The target is a type II toxin-antitoxin system VapC family toxin from Tetrasphaera.

Target sequence: MIIETSALVSILLDEPESVRLTRAVSTANRRWLSVANYVEASVVLQRRFGTARLADVDRLCTALQISIRSVTPRMGDLAVQAHVRYGQGSGHPAGLNFGDCFAYALAMDSGQPLLFVGRDFARTDVPAAAW

Starting nanobody, numbered sequentially along the chain: QVQLQESGGGLVQAGGSLRLSCTTSGLSTSRTVMSWFRQAPGEEREFVGAIKAGSGRTDYADSVKGRFTISRDNAKNTFYLQMNSLKTEDTAVYYCAAVSLNLSPRSGRPYYWGQGTQVTVSS

This is the structural model for those sequences.
């Protein structure tokens, strides 16, 4: 299972879906997070709370046994292709942002389903994790 | 050290009710998601429901929704599974399990598990 920024932030901020997302992550056989989405989630917390909650991202990854994965050149190629096809400004209704393209790339490269909140990824060909 | 202990299992007739308890130690109430799972003989372990201890938010499997209720008593470090309108297919070993967002599990898996309690529903 690939976890991306929307799912991770929903758990961190205790959004209404956090209990269901925590179960989906905790029952998965593998739990991977792109380092790009780790940075993105950390910036979301930094902008809202300053440095006070930055440690929460690392604590959550440790508690949920989430492995932070590096971006390979192949994943870079996949992320560029994702932005061409589904990115903001492409004309496609998915409207993926920069960070979304790395989550897409890791999911496609690993063959693992993507755990996300919202509708943008649902409009792509990425396999969706049930939650 | 995290410890979970289930109690309250037993034999009950179909249509009856039973309340399971899970007593915990070593968990923070604000950062814990407590779950109930069940496993029938020869079956894979099945999610039943969960509660976030701090907020009281719950989630239930479709198979038990409307019949089962999870609650907590944070002062007693105890979580409950109230099972109503029991069916023979509810027969299983019931496990409480916890994810603590403040702790680092050693197993490579997020859950801390209890030992289980048997529930048997007779027709």
């Amino acid at each position: 299972m690939i976890i991306e920024t929307s799912a991770l932030v929903s758990i961190l901020l205790d959004e209404p879906e956090s209990v269901r997302l925590t179960r989906a992550v905790s029952t998965a056989n593998r739990r991977w997070l792109s380092v790009a989405n780790y940075v993105e989630a950390s910036v979301v917390l930094q902008r809202r709370f300053g440095t006070a909650r930055l440690a929460d991202v690392d604590r959550l990854c440790t508690a949920l046994q989430i492995s932070i994965r590096s971006v390979t050149p192949r994943m870079g190629d996949l992320a560029v292709q994702a932005h061409v096809r589904y990115g903001q400004g492409s004309g496609h209704p998915a409207g993926l942002n920069f960070g979304d393209c790395f989550a897409y790339a890791l999911a496609m490269d690993s063959g693992q389903p993507l755990l996300f909140v919202g509708r943008d990824f649902a409009r792509t060909d990425v396999p969706a994790a049930a939650w | 050290q995290v410890q979970l202990q289930e109690s309250g299992g037993g034999l009950v007739q179909a249509g009856g009710s039973l309340r399971l308890s899970c007593t915990t130690s070593g968990l923070s109430t604000s950062r814990t998601v407590m779950s109930w799972f069940r496993q029938a003989p020869g079956e894979e372990r099945e999610f039943v429901g969960a509660i976030k201890a701090g907020s009281g938010r719950t989630d239930y499997a479709d198979s038990v929704k409307g019949r089962f209720t999870i609650s907590r008593d944070n002062a007693k470090n105890t979580f409950y599974l109230q099972m109503n309108s029991l069916k023979t297919e509810d027969t299983a070993v019931y496990y409480c399990a916890a994810v603590s967002l403040n702790l680092s599990p050693r197993s490579g898996r997020p859950y801390y598990w209890g030992q289980g309690t048997q529930v048997t529903v007779s027709s």

Every structure and outcome here comes from computation, not from experiment.

The first candidate makes the replacement N102L in the binder's CDR3 and is predicted to bind far worse. Asn102 has no consistent contact with the target, yet with leucine there the complex cannot be modelled reliably. The contacts do not explain this, and the starting sequence remains the working design.

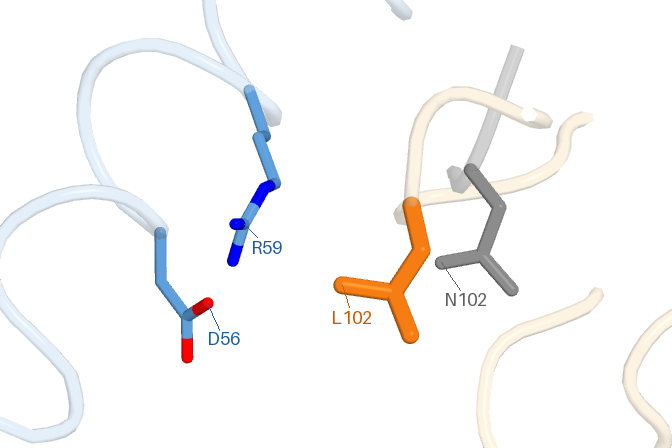
N102L near target Asp56 and Arg59, with the old side chain in gray, the new one in orange and target residues in blue. In every panel, a dashed line is a polar contact in that particular model; the text goes by what most predictions agree on, which may be fewer bonds.

With V33I in CDR1, computed binding goes up. Val33 rests against target Thr22, and isoleucine keeps that contact while also reaching target Val19. Its extra methyl group probably fills a little more space against this helix without adding polarity. This candidate becomes the working design.

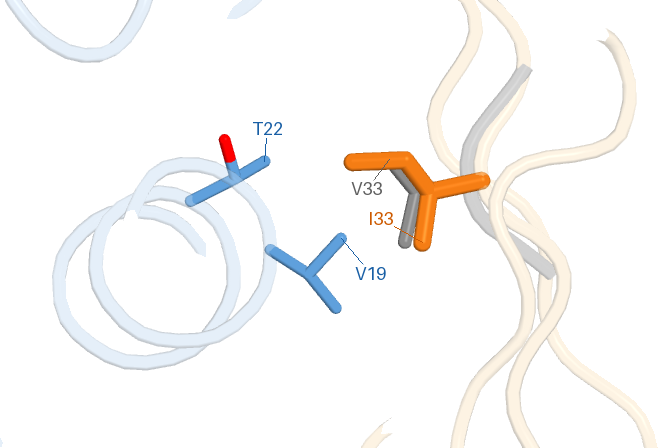
V33I beside target Val19 and Thr22.

The next candidate combines R57G and D59Y in CDR2 with G108T and Y111R in CDR3. It is predicted to bind far worse and is dropped. In the working design, binder Arg57 and Asp59 form salt bridges with target Asp14 and Arg23, respectively. Binder Gly108 makes a backbone hydrogen bond to target Arg31, and Tyr111 lies against target Ser26 and Thr27. The candidate has no dependable binding arrangement, and no single replacement can be blamed from this result.

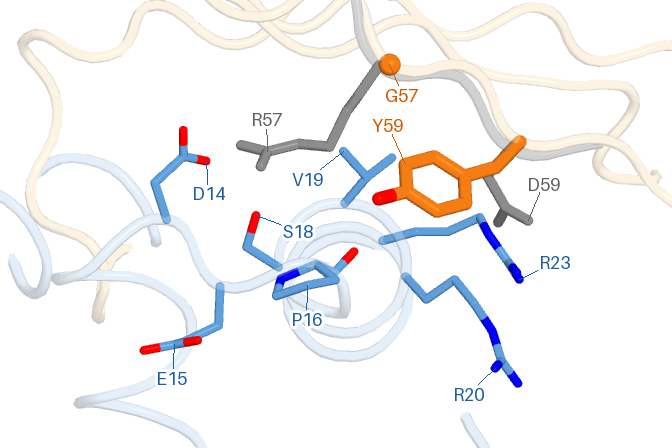
D59Y and R57G laid onto the earlier design's pose, near target Asp14, Pro16, Arg20 and Arg23.

When G108T is made alone, computed binding falls steeply, again without a trustworthy placement on the target. Glycine permits backbone angles that a branched residue resists, so threonine may distort the stretch of CDR3 that hydrogen-bonds to target Arg31. This replacement could account for the previous result, though that does not clear its companions. Gly108 stays.

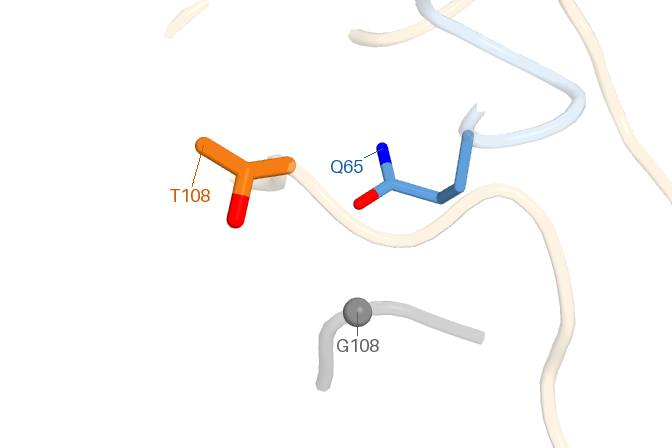
G108T laid onto the earlier design's pose, near target Gln65.

R109I, one position along, is predicted to bind much worse. Binder Arg109 sits near the like charge of target Arg31, but it also hydrogen-bonds to the backbone of target Ala28. Isoleucine leaves the binder's position uncertain. Losing that bond, or altering the loop, may cost more than removing the repulsion gains, and arginine is retained.

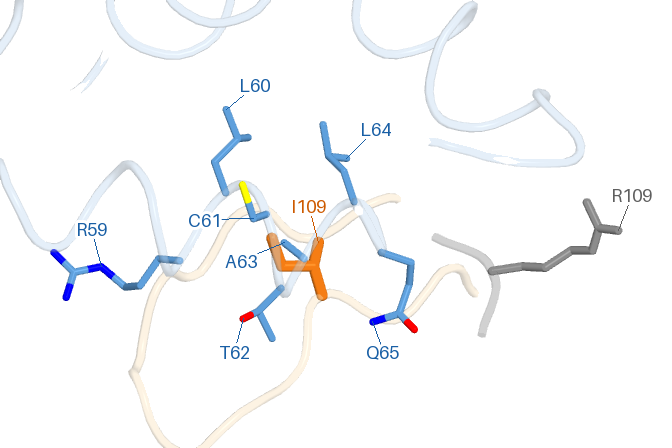
R109I laid onto the earlier design's pose, with target residues Arg59 through Gln65.

Computed binding goes down sharply with S100V in CDR3. Ser100 only grazes target Ala63, so lost contact hardly explains why the candidate has no reliable modelled complex. The loop may need a small or polar residue here, and the working design keeps serine.

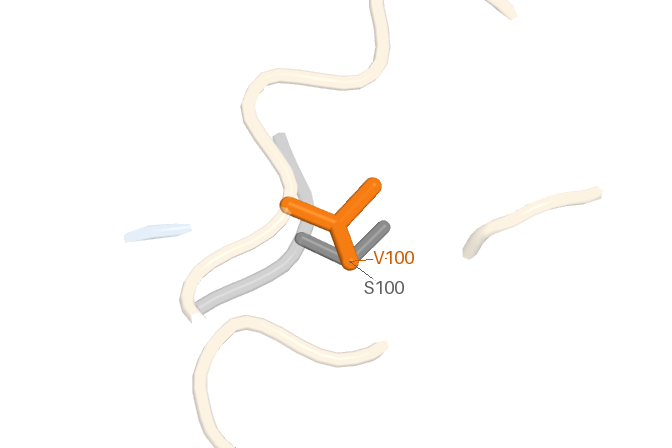
S100V, with no target residue close enough to be drawn.

Together, I33V, V99I, P105A and P110L give a candidate predicted to bind far worse. I33V reverses the replacement that reached target Val19. In CDR3, Val99 lightly brushes target Thr22, Ser26 and Leu64, Pro105 meets target Ala63 and Gln65, and Pro110 sits against target Ser26, Arg31 and Leu64. Removing both prolines might loosen the loop, but no credible arrangement emerges and the effects cannot be separated. None is carried forward.

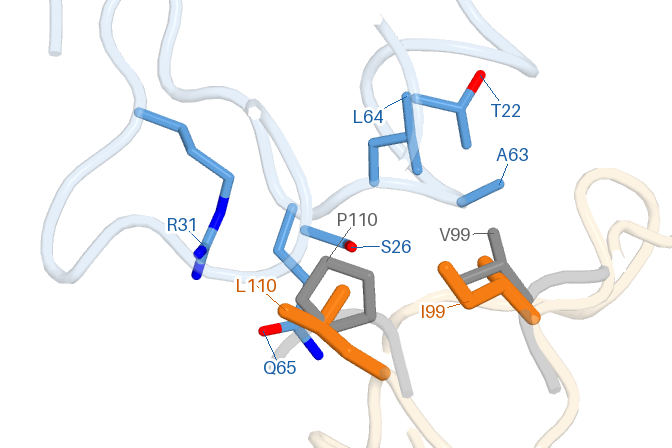
P110L and V99I with target Thr22, Ser26, Arg31 and Leu64.

L101K in CDR3 sends computed binding far down. Leu101 nestles against target Leu60, Ala63 and Leu64, whereas the lysine candidate cannot be placed with confidence. These nonpolar side chains offer a charge no partner, which probably makes lysine costly to bury. Leucine stays.

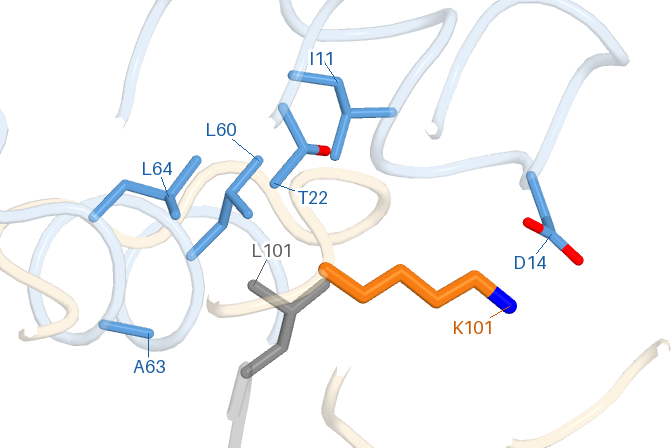
L101K laid onto the earlier design's pose, near target Ile11, Leu60, Ala63 and Leu64.

For G108H, the prediction is much worse binding. As with threonine, no convincing complex forms, so the backbone hydrogen bond to target Arg31 cannot be traced. The similar outcome of such different side chains suggests that the loop needs glycine's flexibility or small size, and Gly108 is kept.

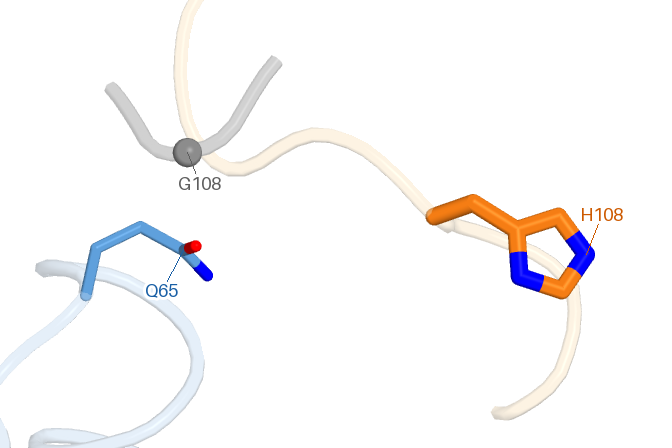
G108H laid onto the earlier design's pose, near target Gln65.

The candidate with K52R in CDR2 is predicted to bind better. Lys52 forms a salt bridge with target Asp14 and touches target Val19. Arginine gives up the Val19 contact but keeps the bridge, adding hydrogen bonds to target Ser18 and the backbone of target Ile11. Its broad guanidinium group can serve several acceptors at once, which likely explains the gain. Elsewhere, binder Ser55 gains a hydrogen bond to target Asp14, and binder Ser104 one to the backbone of target Ala63. This is the new working design.

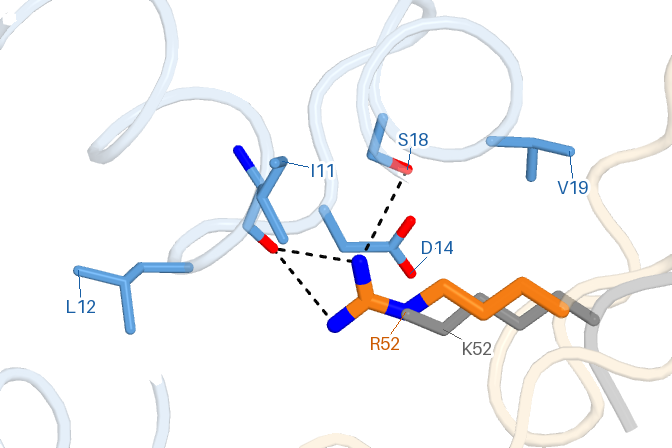
K52R among target Ile11, Asp14, Ser18 and Val19.

N102L is tried on this background, and computed binding is essentially unchanged. Asn102 just skims target Arg59 and Ala63, while leucine settles against that arginine with no evident benefit. Since the same replacement caused a large predicted loss earlier, its effect seems to depend on the rest of the binder. Asn102 remains.

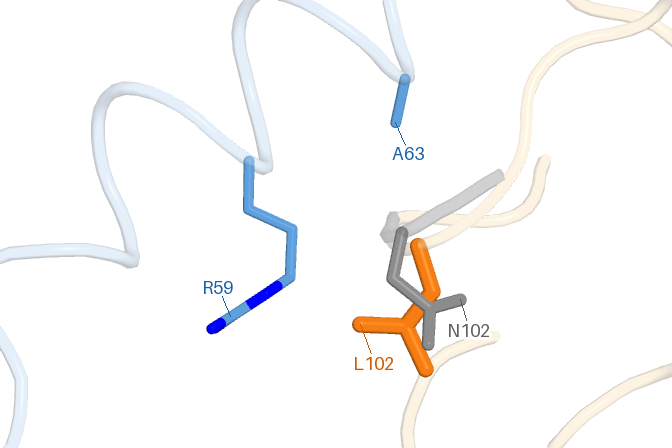
N102L beside target Arg59 and Ala63.

With R57Q in CDR2, the binder is predicted to bind worse. Arg57 lies along target Asp14, Glu15 and Pro16, holding Asp14 by a salt bridge and a backbone hydrogen bond. Glutamine instead bonds to the backbone of Pro16 and touches Pro16 and target Val19. Binder Arg52 and Ser55 also lose their hydrogen bonds to target Ile11 and Asp14, respectively, so the cost may come from unsettling this whole network. The replacement is set aside.

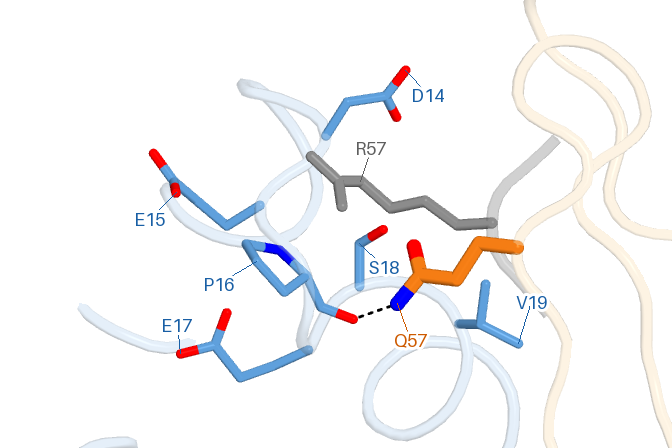
R57Q along target residues Asp14 through Val19.

Combining R31N in CDR1, R57Y in CDR2, and V99I and P110L in CDR3 raises computed binding. Binder Arg31 sits near the like charge of target Arg59, while its asparagine substitute makes no lasting contact. Tyr57 gives up the bonds to target Asp14 but still covers Glu15 and Pro16, and binder Ser55 adds a backbone hydrogen bond to Asp14. Ile99 keeps valine's contact with target Thr22. Leu110 retains proline's contacts with target Ser26, Leu64 and Gln65 and adds target Arg31. Binder Leu101 also gains contact with target Ile11 and Leu64, though Ser104 loses its hydrogen bonds to the target.

Less repulsion and fuller packing are plausible reasons, but no replacement can take the credit alone. Evidently position 57 can do without a charge, and V99I and P110L are tolerated in this setting. All four enter the working design.

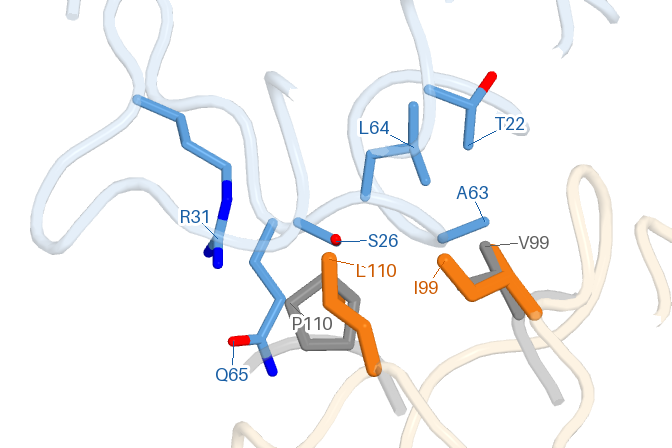
P110L and V99I with target Thr22, Ser26, Arg31, Leu64 and Gln65.

L101P is predicted to bind far worse. Leu101 reaches target Ile11, Leu60 and Leu64, whereas proline touches only target Arg59, and binder Ile99 shifts from target Thr22 to Leu64. Proline probably cannot fill the hydrophobic patch and may bend the loop. Taken with the lysine result, this suggests that both reach and nonpolar character matter, so Leu101 stays.

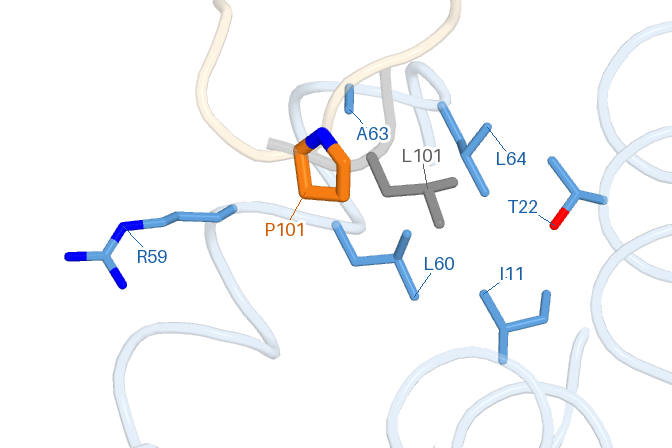
L101P with target Ile11, Arg59, Leu60 and Leu64.

Computed binding holds about level with L103I in CDR3. Either side chain makes only glancing contact with target Ala63. Binder Ser104 regains hydrogen bonds to target Ala63 and Gln65 while binder Pro105 loses contact with them, perhaps an even trade. The working design is unchanged.

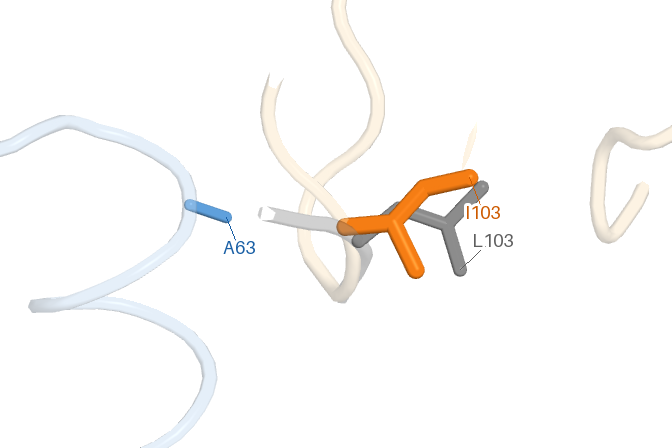
L103I near target Ala63.

The best design overall carries R31N, V33I, K52R, R57Y, V99I and P110L. It is predicted to bind far better than the starting nanobody, with a confidently modelled interface.

Final sequence: QVQLQESGGGLVQAGGSLRLSCTTSGLSTSNTIMSWFRQAPGEEREFVGAIRAGSGYTDYADSVKGRFTISRDNAKNTFYLQMNSLKTEDTAVYYCAAISLNLSPRSGRLYYWGQGTQVTVSS

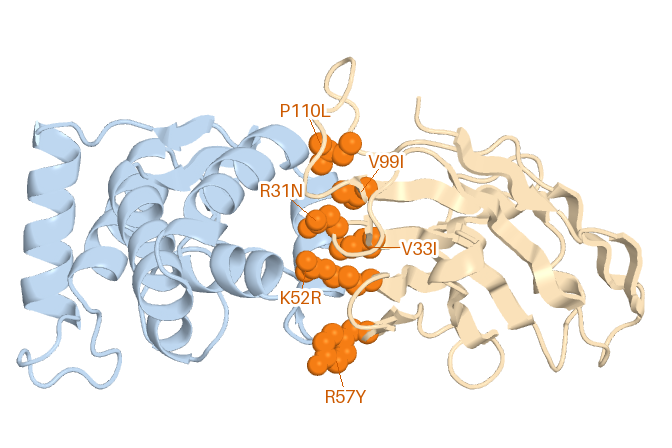
The final complex, with the target in pale blue, the binder in pale orange and side chains that differ from the start as orange spheres.

Against this target, the predictions favor a polar anchor combined with hydrophobic packing. The anchor is arginine at binder position 52, engaging target Asp14, Ser18 and the Ile11 backbone, with support from binder Ser55. The packing centers on binder Leu101 against target Ile11, Leu60 and Leu64, while isoleucine at binder position 33 meets target Thr22. Binder Tyr57 over target Glu15 and Pro16, Ile99 on target Thr22, and Leu110 on target Ser26, Arg31, Leu64 and Gln65 also fit, though they and binder Asn31 are favored only as a group.

The predictions argue for keeping the binder's Ser100, Gly108 and Arg109, although their replacements were tested only before K52R. They disfavor lysine or proline at binder position 101 and glutamine at 57, and show nothing gained from leucine at 102 or isoleucine at 103.